# Nanobody variants against a Prevotellaceae uracil-DNA glycosylase-like protein

The starting design was a 126-residue nanobody directed at a uracil-DNA glycosylase-like domain-containing protein from Prevotellaceae. All structures and outcomes were computed, and none was confirmed by experiment.

Target: MPTEVCEALDKYQPEYVVVWGKRLWDKMPGERWQDGEPIVVDGCSTATGAYLLNNGRRVKTMAVNHPSVGYSWDYWYRVLEKFFLH

Starting design: EVQLVESGGGVVQPGGSLRLSCAASGFTFSSYSVYWYRQAAGIERELIASIFFFGLIFYVKSVKGRFTISRDNSENTMYLQMNSLRAEDTGLYYCAKMYLPSDSGLVIIGRGSDYWGQGTLVTVSS

Predicted starting complex, target first:
Amino acid sequence: MPTEVCEALDKYQPEYVVVWGKRLWDKMPGERWQDGEPIVVDGCSTATGAYLLNNGRRVKTMAVNHPSVGYSWDYWYRVLEKFFLH
Amino acid sequence: EVQLVESGGGVVQPGGSLRLSCAASGFTFSSYSVYWYRQAAGIERELIASIFFFGLIFYVKSVKGRFTISRDNSENTMYLQMNSLRAEDTGLYYCAKMYLPSDSGLVIIGRGSDYWGQGTLVTVSS
């Protein structure tokens, strides 16, 4: 899984990655990762960052969690608005 | 083979409405996030709306409140209802699907990460 992620990113050269859920987020590779500025909505902080691709491009990356863990879809929508703004 | 075929484009006046369709075949439609992109002349394609496989529907600010994305999995079709059209909405509209299925847990967006349709032209002019 982690090796396949890096290979897919280099192959497809995406602009963004959104990871579904904390379990997968915790398994994402640390290699080539660079921390970014967290996104703050309603005083809650969501970590973001980027993967550096083999050609030097950066892929902005964050996770969205299931709302039943304390956050509504409205919250995640507003986080994503800020995420895609930049 | 994977195919995405857009239709429903045309010429409308500012303030008008159009409904775009994207017919999908060659894959399990319900298992993928799907997107609408548009491309104005001389500009790179831009994401405008998405249905993420985990249920969230997202719009960029320039179309939020005017456009509605939807899907009908029984007909393997995605739609974009466009209301209150403006001159700046003129462009070639593409549907796209995520390369990876939902069981991967990743939504990979942009560039060569998706399969693309041929596009349908929307022209908004007085």
């Amino acid at each position: 899984m982690p090796t396949e992620v890096c290979e897919a990113l280099d192959k497809y050269q995406p602009e963004y990655v959104v990871v579904w859920g904390k379990r997968l987020w915790d398994k994402m590779p640390g290699e080539r990762w660079q921390d970014g500025e967290p996104i703050v909505v309603d005083g809650c902080s969501t970590a973001t960052g980027a993967y550096l691709l083999n050609n030097g491009r950066r892929v902005k990356t964050m996770a969205v969690n299931h709302p039943s863990v304390g956050y509504s879809w409205d919250y995640w929508y507003r986080v994503l608005e800020k995420f895609f703004l930049h | 083979e994977v195919q995405l075929v857009e239709s429903g484009g045309g010429v409308v006046q500012p303030g008008g409405s159009l409904r775009l369709s994207c017919a999908a075949s060659g894959f399990t439609f319900s298992s993928y996030s799907v997107y609408w992109y548009r491309q104005a002349a001389g500009i790179e394609r831009e994401l405008i709306a998405s249905i993420f496989f985990f249920g969230l529907i997202f719009y960029v600010k320039s179309v939020k409140g005017r456009f509605t994305i939807s899907r009908d999995n029984s007909e393997n079709t995605m739609y974009l209802q466009m209301n209150s059209l403006r001159a700046e909405d003129t462009g070639l509209y593409y549907c796209a699907k995520m390369y990876l299925p939902s069981d991967s847990g990743l939504v990979i967006i942009g560039r060569g990460s998706d399969y693309w349709g041929q596009g349908t032209l929307v022209t908004v002019s007085s």

Numbering is sequential along each chain, and target residues are always marked as such. CDR3 residues G105, V107 and I109 made backbone hydrogen bonds along the target strand E15–W20. In CDR2, F53 and F54 met target W20, while L56 and F58 lay against the helical target surface from W73 to F84.

## F54G and R111Y

F54 contacted target V18, W20, V64 and W73, and R111 lay against the like-charged target R57. Compared with the start, the F54G/R111Y mutant was predicted to be a far weaker binder. It could not be placed reliably. Removing a well-packed ring is a plausible cause, although the mutations were not separated.

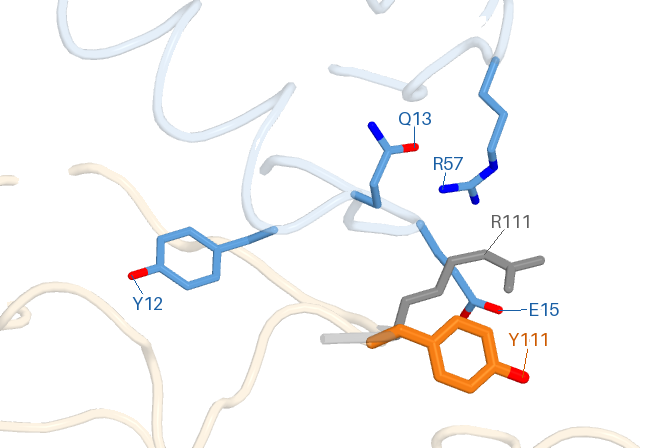
R111Y near target Y12, Q13, E15 and R57, with the old side chain gray, the new one orange and target residues blue. Dashes in these pictures mark polar contacts in a single prediction; some don't hold up in repeat predictions, and the text doesn't count them.

## F54R

F54R alone replaced the same ring with arginine. With it in place, predicted binding fell sharply. No dependable pose emerged, probably because this nonpolar, aromatic patch accommodates a charge poorly.

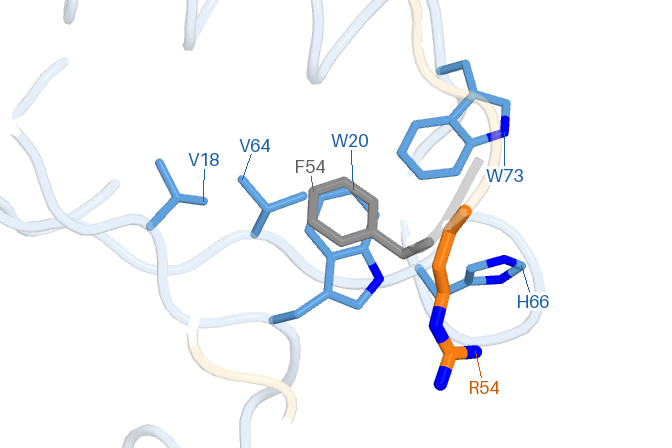
F54R among target V18, W20, V64, H66 and W73.

## Y99F

Y99F removed the hydroxyl from a CDR3 tyrosine that packed against and hydrogen-bonded to target Y12. The mutant was predicted to bind about as well as the start and was not kept. The ring contact survived, while the hydrogen bond and the F54 contact with target V18 were lost, suggesting that neither contributed much.

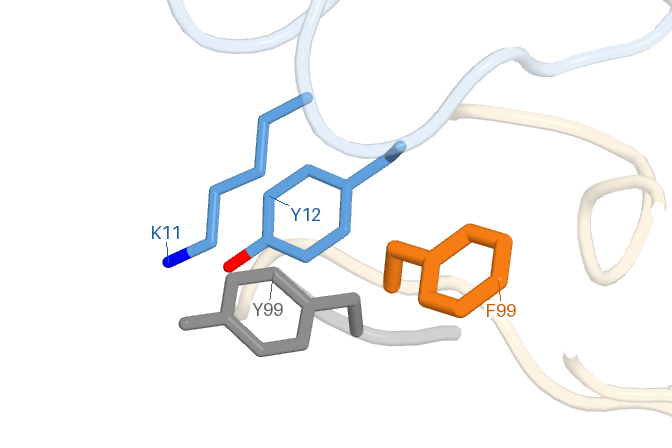
Y99F beside target K11 and Y12.

## S113L

S113 in CDR3 only grazed target Y12 and P14. When S113L was introduced, modelled binding improved, and this mutant became the working design. The leucine made no lasting target contact, so its contacts do not explain the gain. Elsewhere, framework E44 no longer sat near the like-charged target E15, and F54 lost contact with target V18.

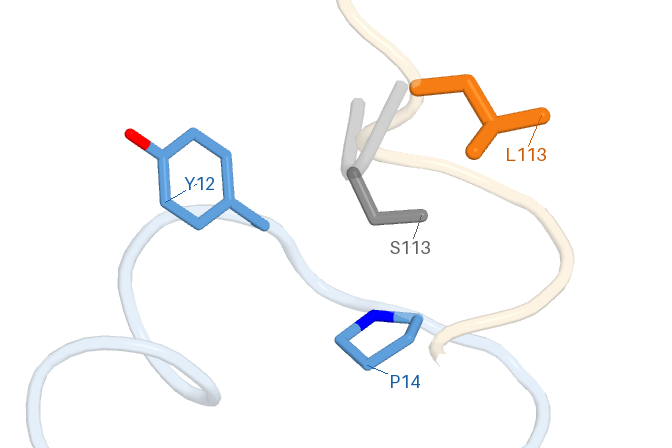
S113L near target Y12 and P14.

## Y59F, G105K and G112S

Y59 and G105 hydrogen-bonded through their backbones to target Y77 and W20, respectively, while G112 had no stable contact. Against the working design, the triple mutant was predicted to be the weaker binder. Both bonds persisted, K105 packed against target W20 and L24, S112 brushed target Y12, and V107 gained packing with target V18. These contacts leave the decline unexplained, though replacing two glycines may have strained the loop.

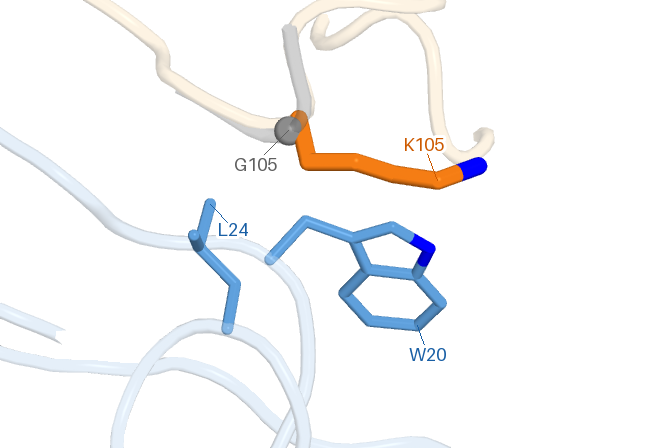
G105K beside target W20 and L24.

## F54Y and V107P

F54 touched target W20, V64 and W73, and the V107 backbone paired with target V18. With F54Y and V107P in place, computed binding dropped steeply. The pose became uncertain. Proline lacks the amide hydrogen used in strand pairing, and tyrosine adds a hydroxyl to a nonpolar site, so either could be responsible.

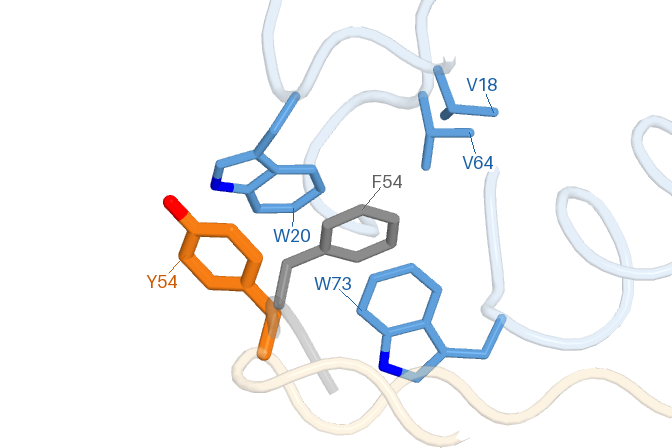
F54Y laid onto the earlier design's pose, with target V18, W20, V64 and W73.

## F58Y

F58 rested on target Y77, L80, E81 and F84. F58Y was predicted to bind about as well as the working design and was not adopted. Tyrosine kept the same partners, and L56 gained contact with target W76. The ring apparently mattered more than the hydroxyl.

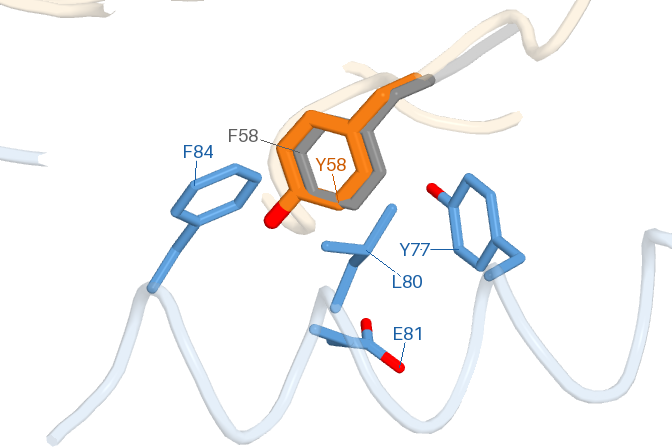
F58Y against target Y77, L80, E81 and F84.

## L106R

L106 in CDR3 nestled among target V19, L24 and M28. When L106R was introduced, predicted binding declined greatly. No reliable placement was found, consistent with the cost of burying a charge among hydrophobic side chains.

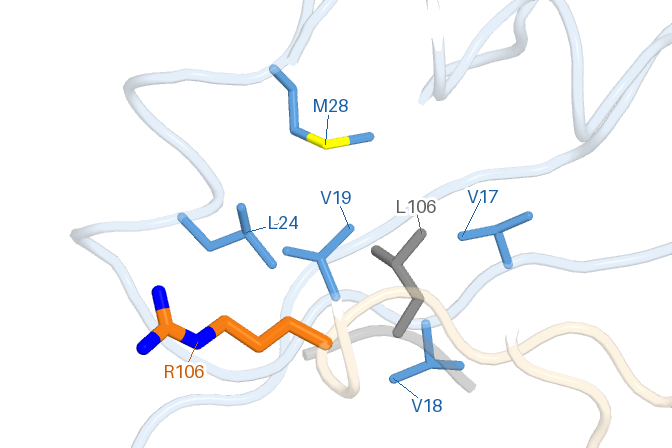
L106R laid onto the earlier design's pose, with target V17, V18, V19, L24 and M28.

## I57P, F58Y and R111G

I57 grazed target Y77, F58 lay on the target helix, and R111 adjoined target R57. The triple mutant was expected to be a much weaker binder than the working design. Its pose was unresolved. Because F58Y alone had been neutral, suspicion falls on the other two mutations; proline may have distorted the CDR2 backbone.

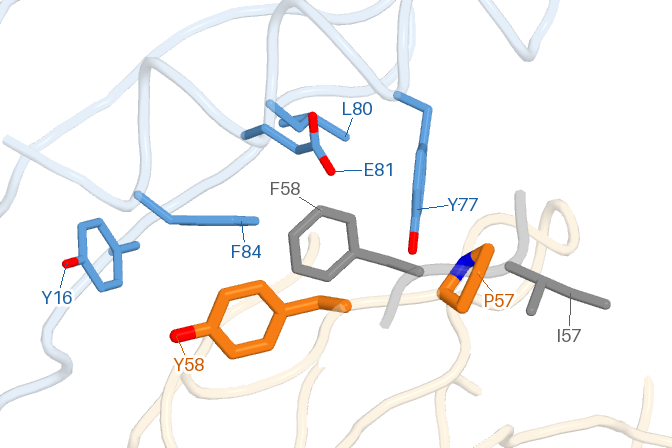
F58Y and I57P with target Y16, Y77, L80, E81 and F84.

## V107M

V107M lengthened the residue whose backbone paired with target V18. With it in place, modelled binding fell. The hydrogen bond remained, methionine packed against target V18, and L56 reached target Y77. The added contacts did not help, perhaps because β-branched valine better supports an extended strand.

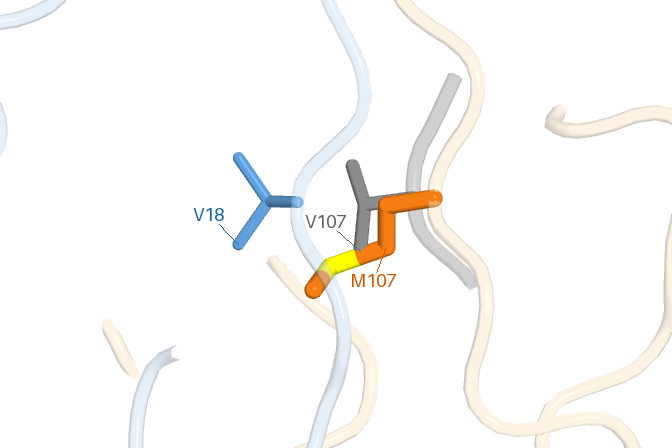
V107M beside target V18.

## V34T, F58Y and I108F

V34 in CDR1 had no stable target contact, F58 lay on the target helix, and I108 touched only target P14. When V34T, F58Y and I108F were introduced, predicted binding improved, and all three entered the working design.

F108 spread across target A8, L9, Y12, P14 and V17, whereas T34 stayed off the interface and Y58 kept the same partners. L56 gained target W76, and Y99 lost its hydrogen bond to target Y12. The larger ring at 108, bridging a target helix and strand, is the likeliest contributor, but it was not tested alone.

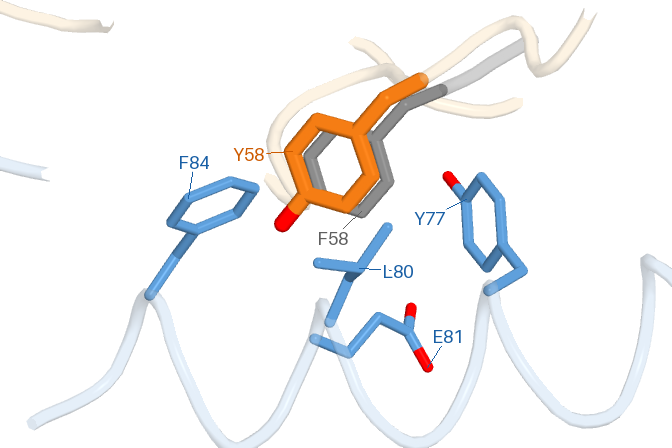
F58Y with target Y77, L80, E81 and F84.

## Y59S, V107N and I109W

Y59 and V107 made backbone hydrogen bonds to target Y77 and V18, respectively. I109 paired with target E15 and Y16 and packed against target Y16 and F84. With all three mutations in place, computed binding fell markedly. The mutant had no trustworthy pose. Asparagine favors strands less than valine does, and tryptophan may have crowded its site, but the individual effects are unknown.

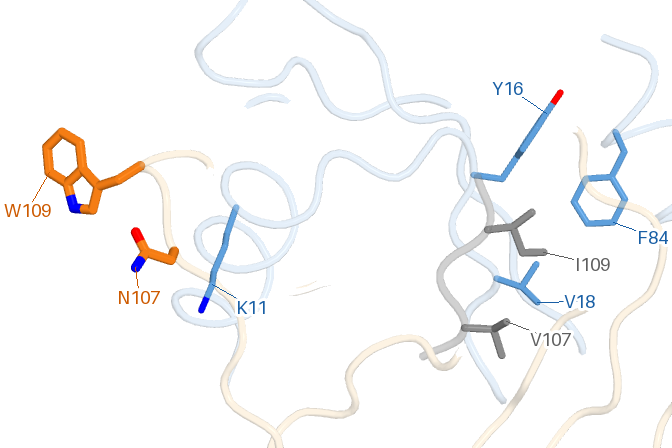
I109W and V107N laid onto the earlier design's pose, with target K11, Y16, V18 and F84.

## F53V and V107I

F53 leaned on target W20, and V107 paired with target V18. F53V/V107I was predicted to bind far worse than the working design. I107 kept the backbone bond and added packing with target V18, but V53 made no stable contact, and L56 lost target W76 and L80. Losing the aromatic contact plausibly hurt, although extra bulk at 107 may also have contributed.

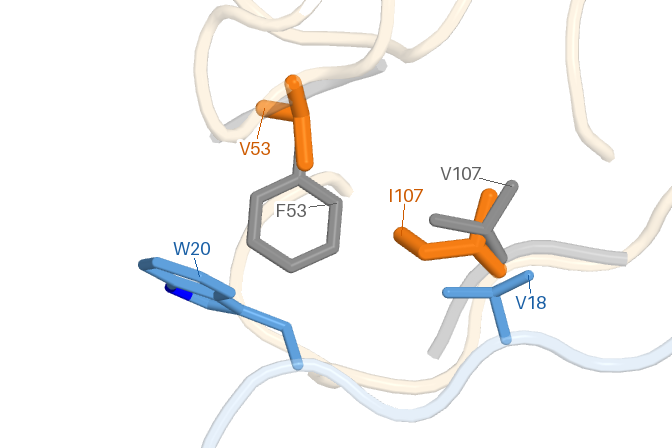
V107I and F53V with target V18 and W20.

## G105M and G110N

G105 paired with the backbone of target W20, and G110 skimmed target E15. When G105M and G110N were introduced, modelled binding held roughly steady, and neither was kept. M105 retained the bond and packed against target W20, N110 hydrogen-bonded to target E15, and R111 reached target P14. The loss of L56 contacts with target W76 and L80 may have offset these gains.

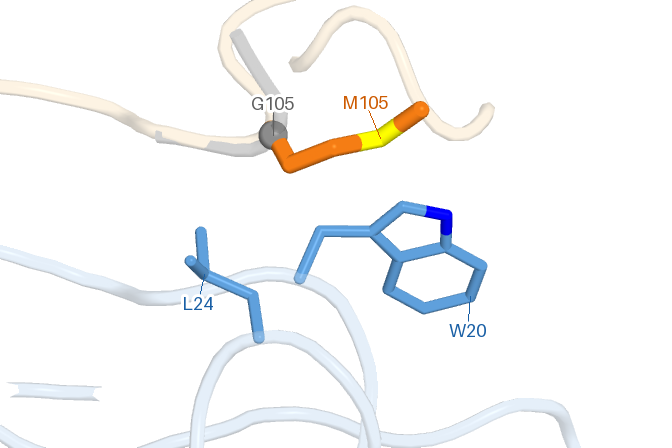
G105M beside target W20 and L24.

## Y58F, I109K and G112M

Y58 lay on the target helix, I109 packed against target Y16 and F84, and G112 grazed target Y12. Relative to the working design, the triple mutant was predicted to be much the weaker binder. It could not be positioned with confidence. Since either ring had served at 58, a charge between the aromatic partners of 109 is the more likely cause, with G112M not excluded.

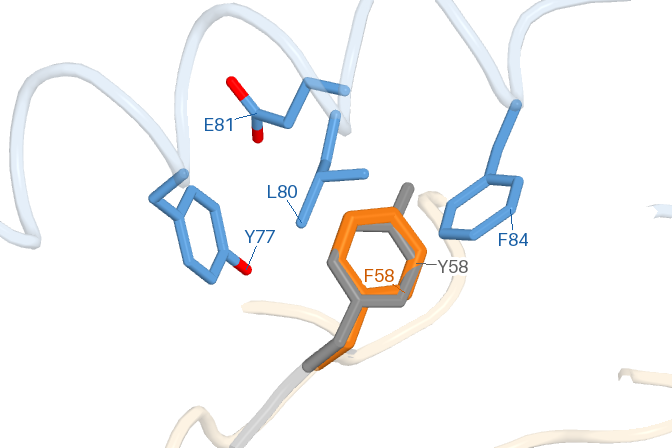
Y58F against target Y77, L80, E81 and F84.

## Y99K and R111G

Y99 packed against target Y12, and R111 remained close to target R57. With Y99K and R111G in place, predicted binding rose, and both were carried forward. K99 still contacted target Y12, and G111 lightly touched target Y12, Q13 and P14. F52 gained target L80 and L100 gained target Y12, while F108 lost target A8.

Relief of charge repulsion is a reasonable explanation. However, the two mutations were not separated, and removing R111 had not rescued earlier mutants that also altered CDR2.

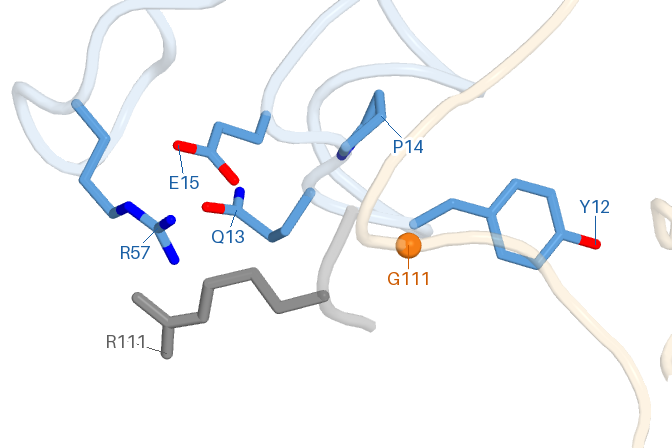
R111G near target Y12, Q13, P14, E15 and R57.

## K99V, L106W and F108I

K99 touched target Y12; L106 touched target V17, V19 and M28; and F108 touched target L9, Y12, P14 and V17. The triple mutant was computed to bind far worse than the working design. V99 kept target Y12, but I108 retained only target P14. W106 gained target V5 and L9 at the expense of target V19, and F52 lost target L80. Tryptophan may have fitted poorly or failed to compensate for the missing ring at 108.

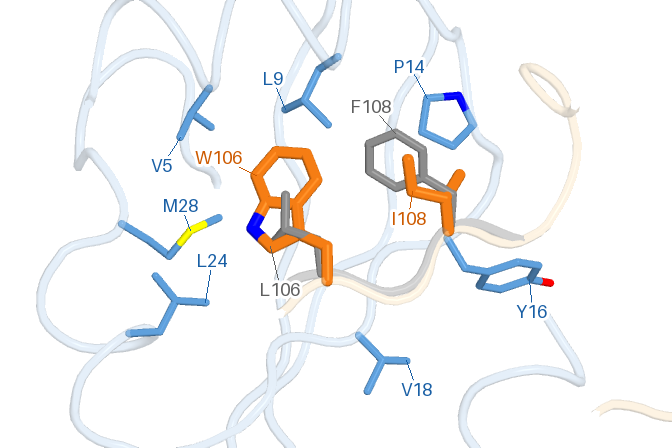
L106W and F108I with target V5, L9, P14, Y16, V18, L24 and M28.

## The final design and the target's preferences

The best design carried V34T, F58Y, Y99K, I108F, R111G and S113L. It was predicted to bind far better than the start, with a confidently modelled interface.

Final design: EVQLVESGGGVVQPGGSLRLSCAASGFTFSSYSTYWYRQAAGIERELIASIFFFGLIYYVKSVKGRFTISRDNSENTMYLQMNSLRAEDTGLYYCAKMKLPSDSGLVFIGGGLDYWGQGTLVTVSS

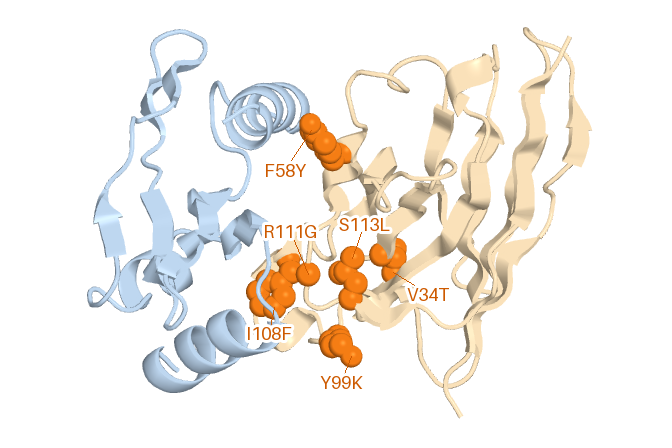
The final complex, with the target pale blue, the binder pale orange and side chains that differ from the start as orange spheres.

The predictions favor a CDR3 that pairs with the target strand through the backbones of binder positions 105, 107 and 109, with valine preferred at 107. Around that pairing they favor hydrophobic side chains: leucine at 106, isoleucine at 109 and probably phenylalanine at 108. In CDR2, they favor phenylalanines at 53 and 54 against target W20, and either phenylalanine or tyrosine at 58 on the target helix. Binder position 99 appears tolerant and needs no hydrogen bond to target Y12.

The predictions argue most directly against arginine at binder positions 54 and 106 and methionine at 107. Less certainly, they disfavor proline at 57 or 107, charge or extra bulk at 109, and a positive side chain beside target R57.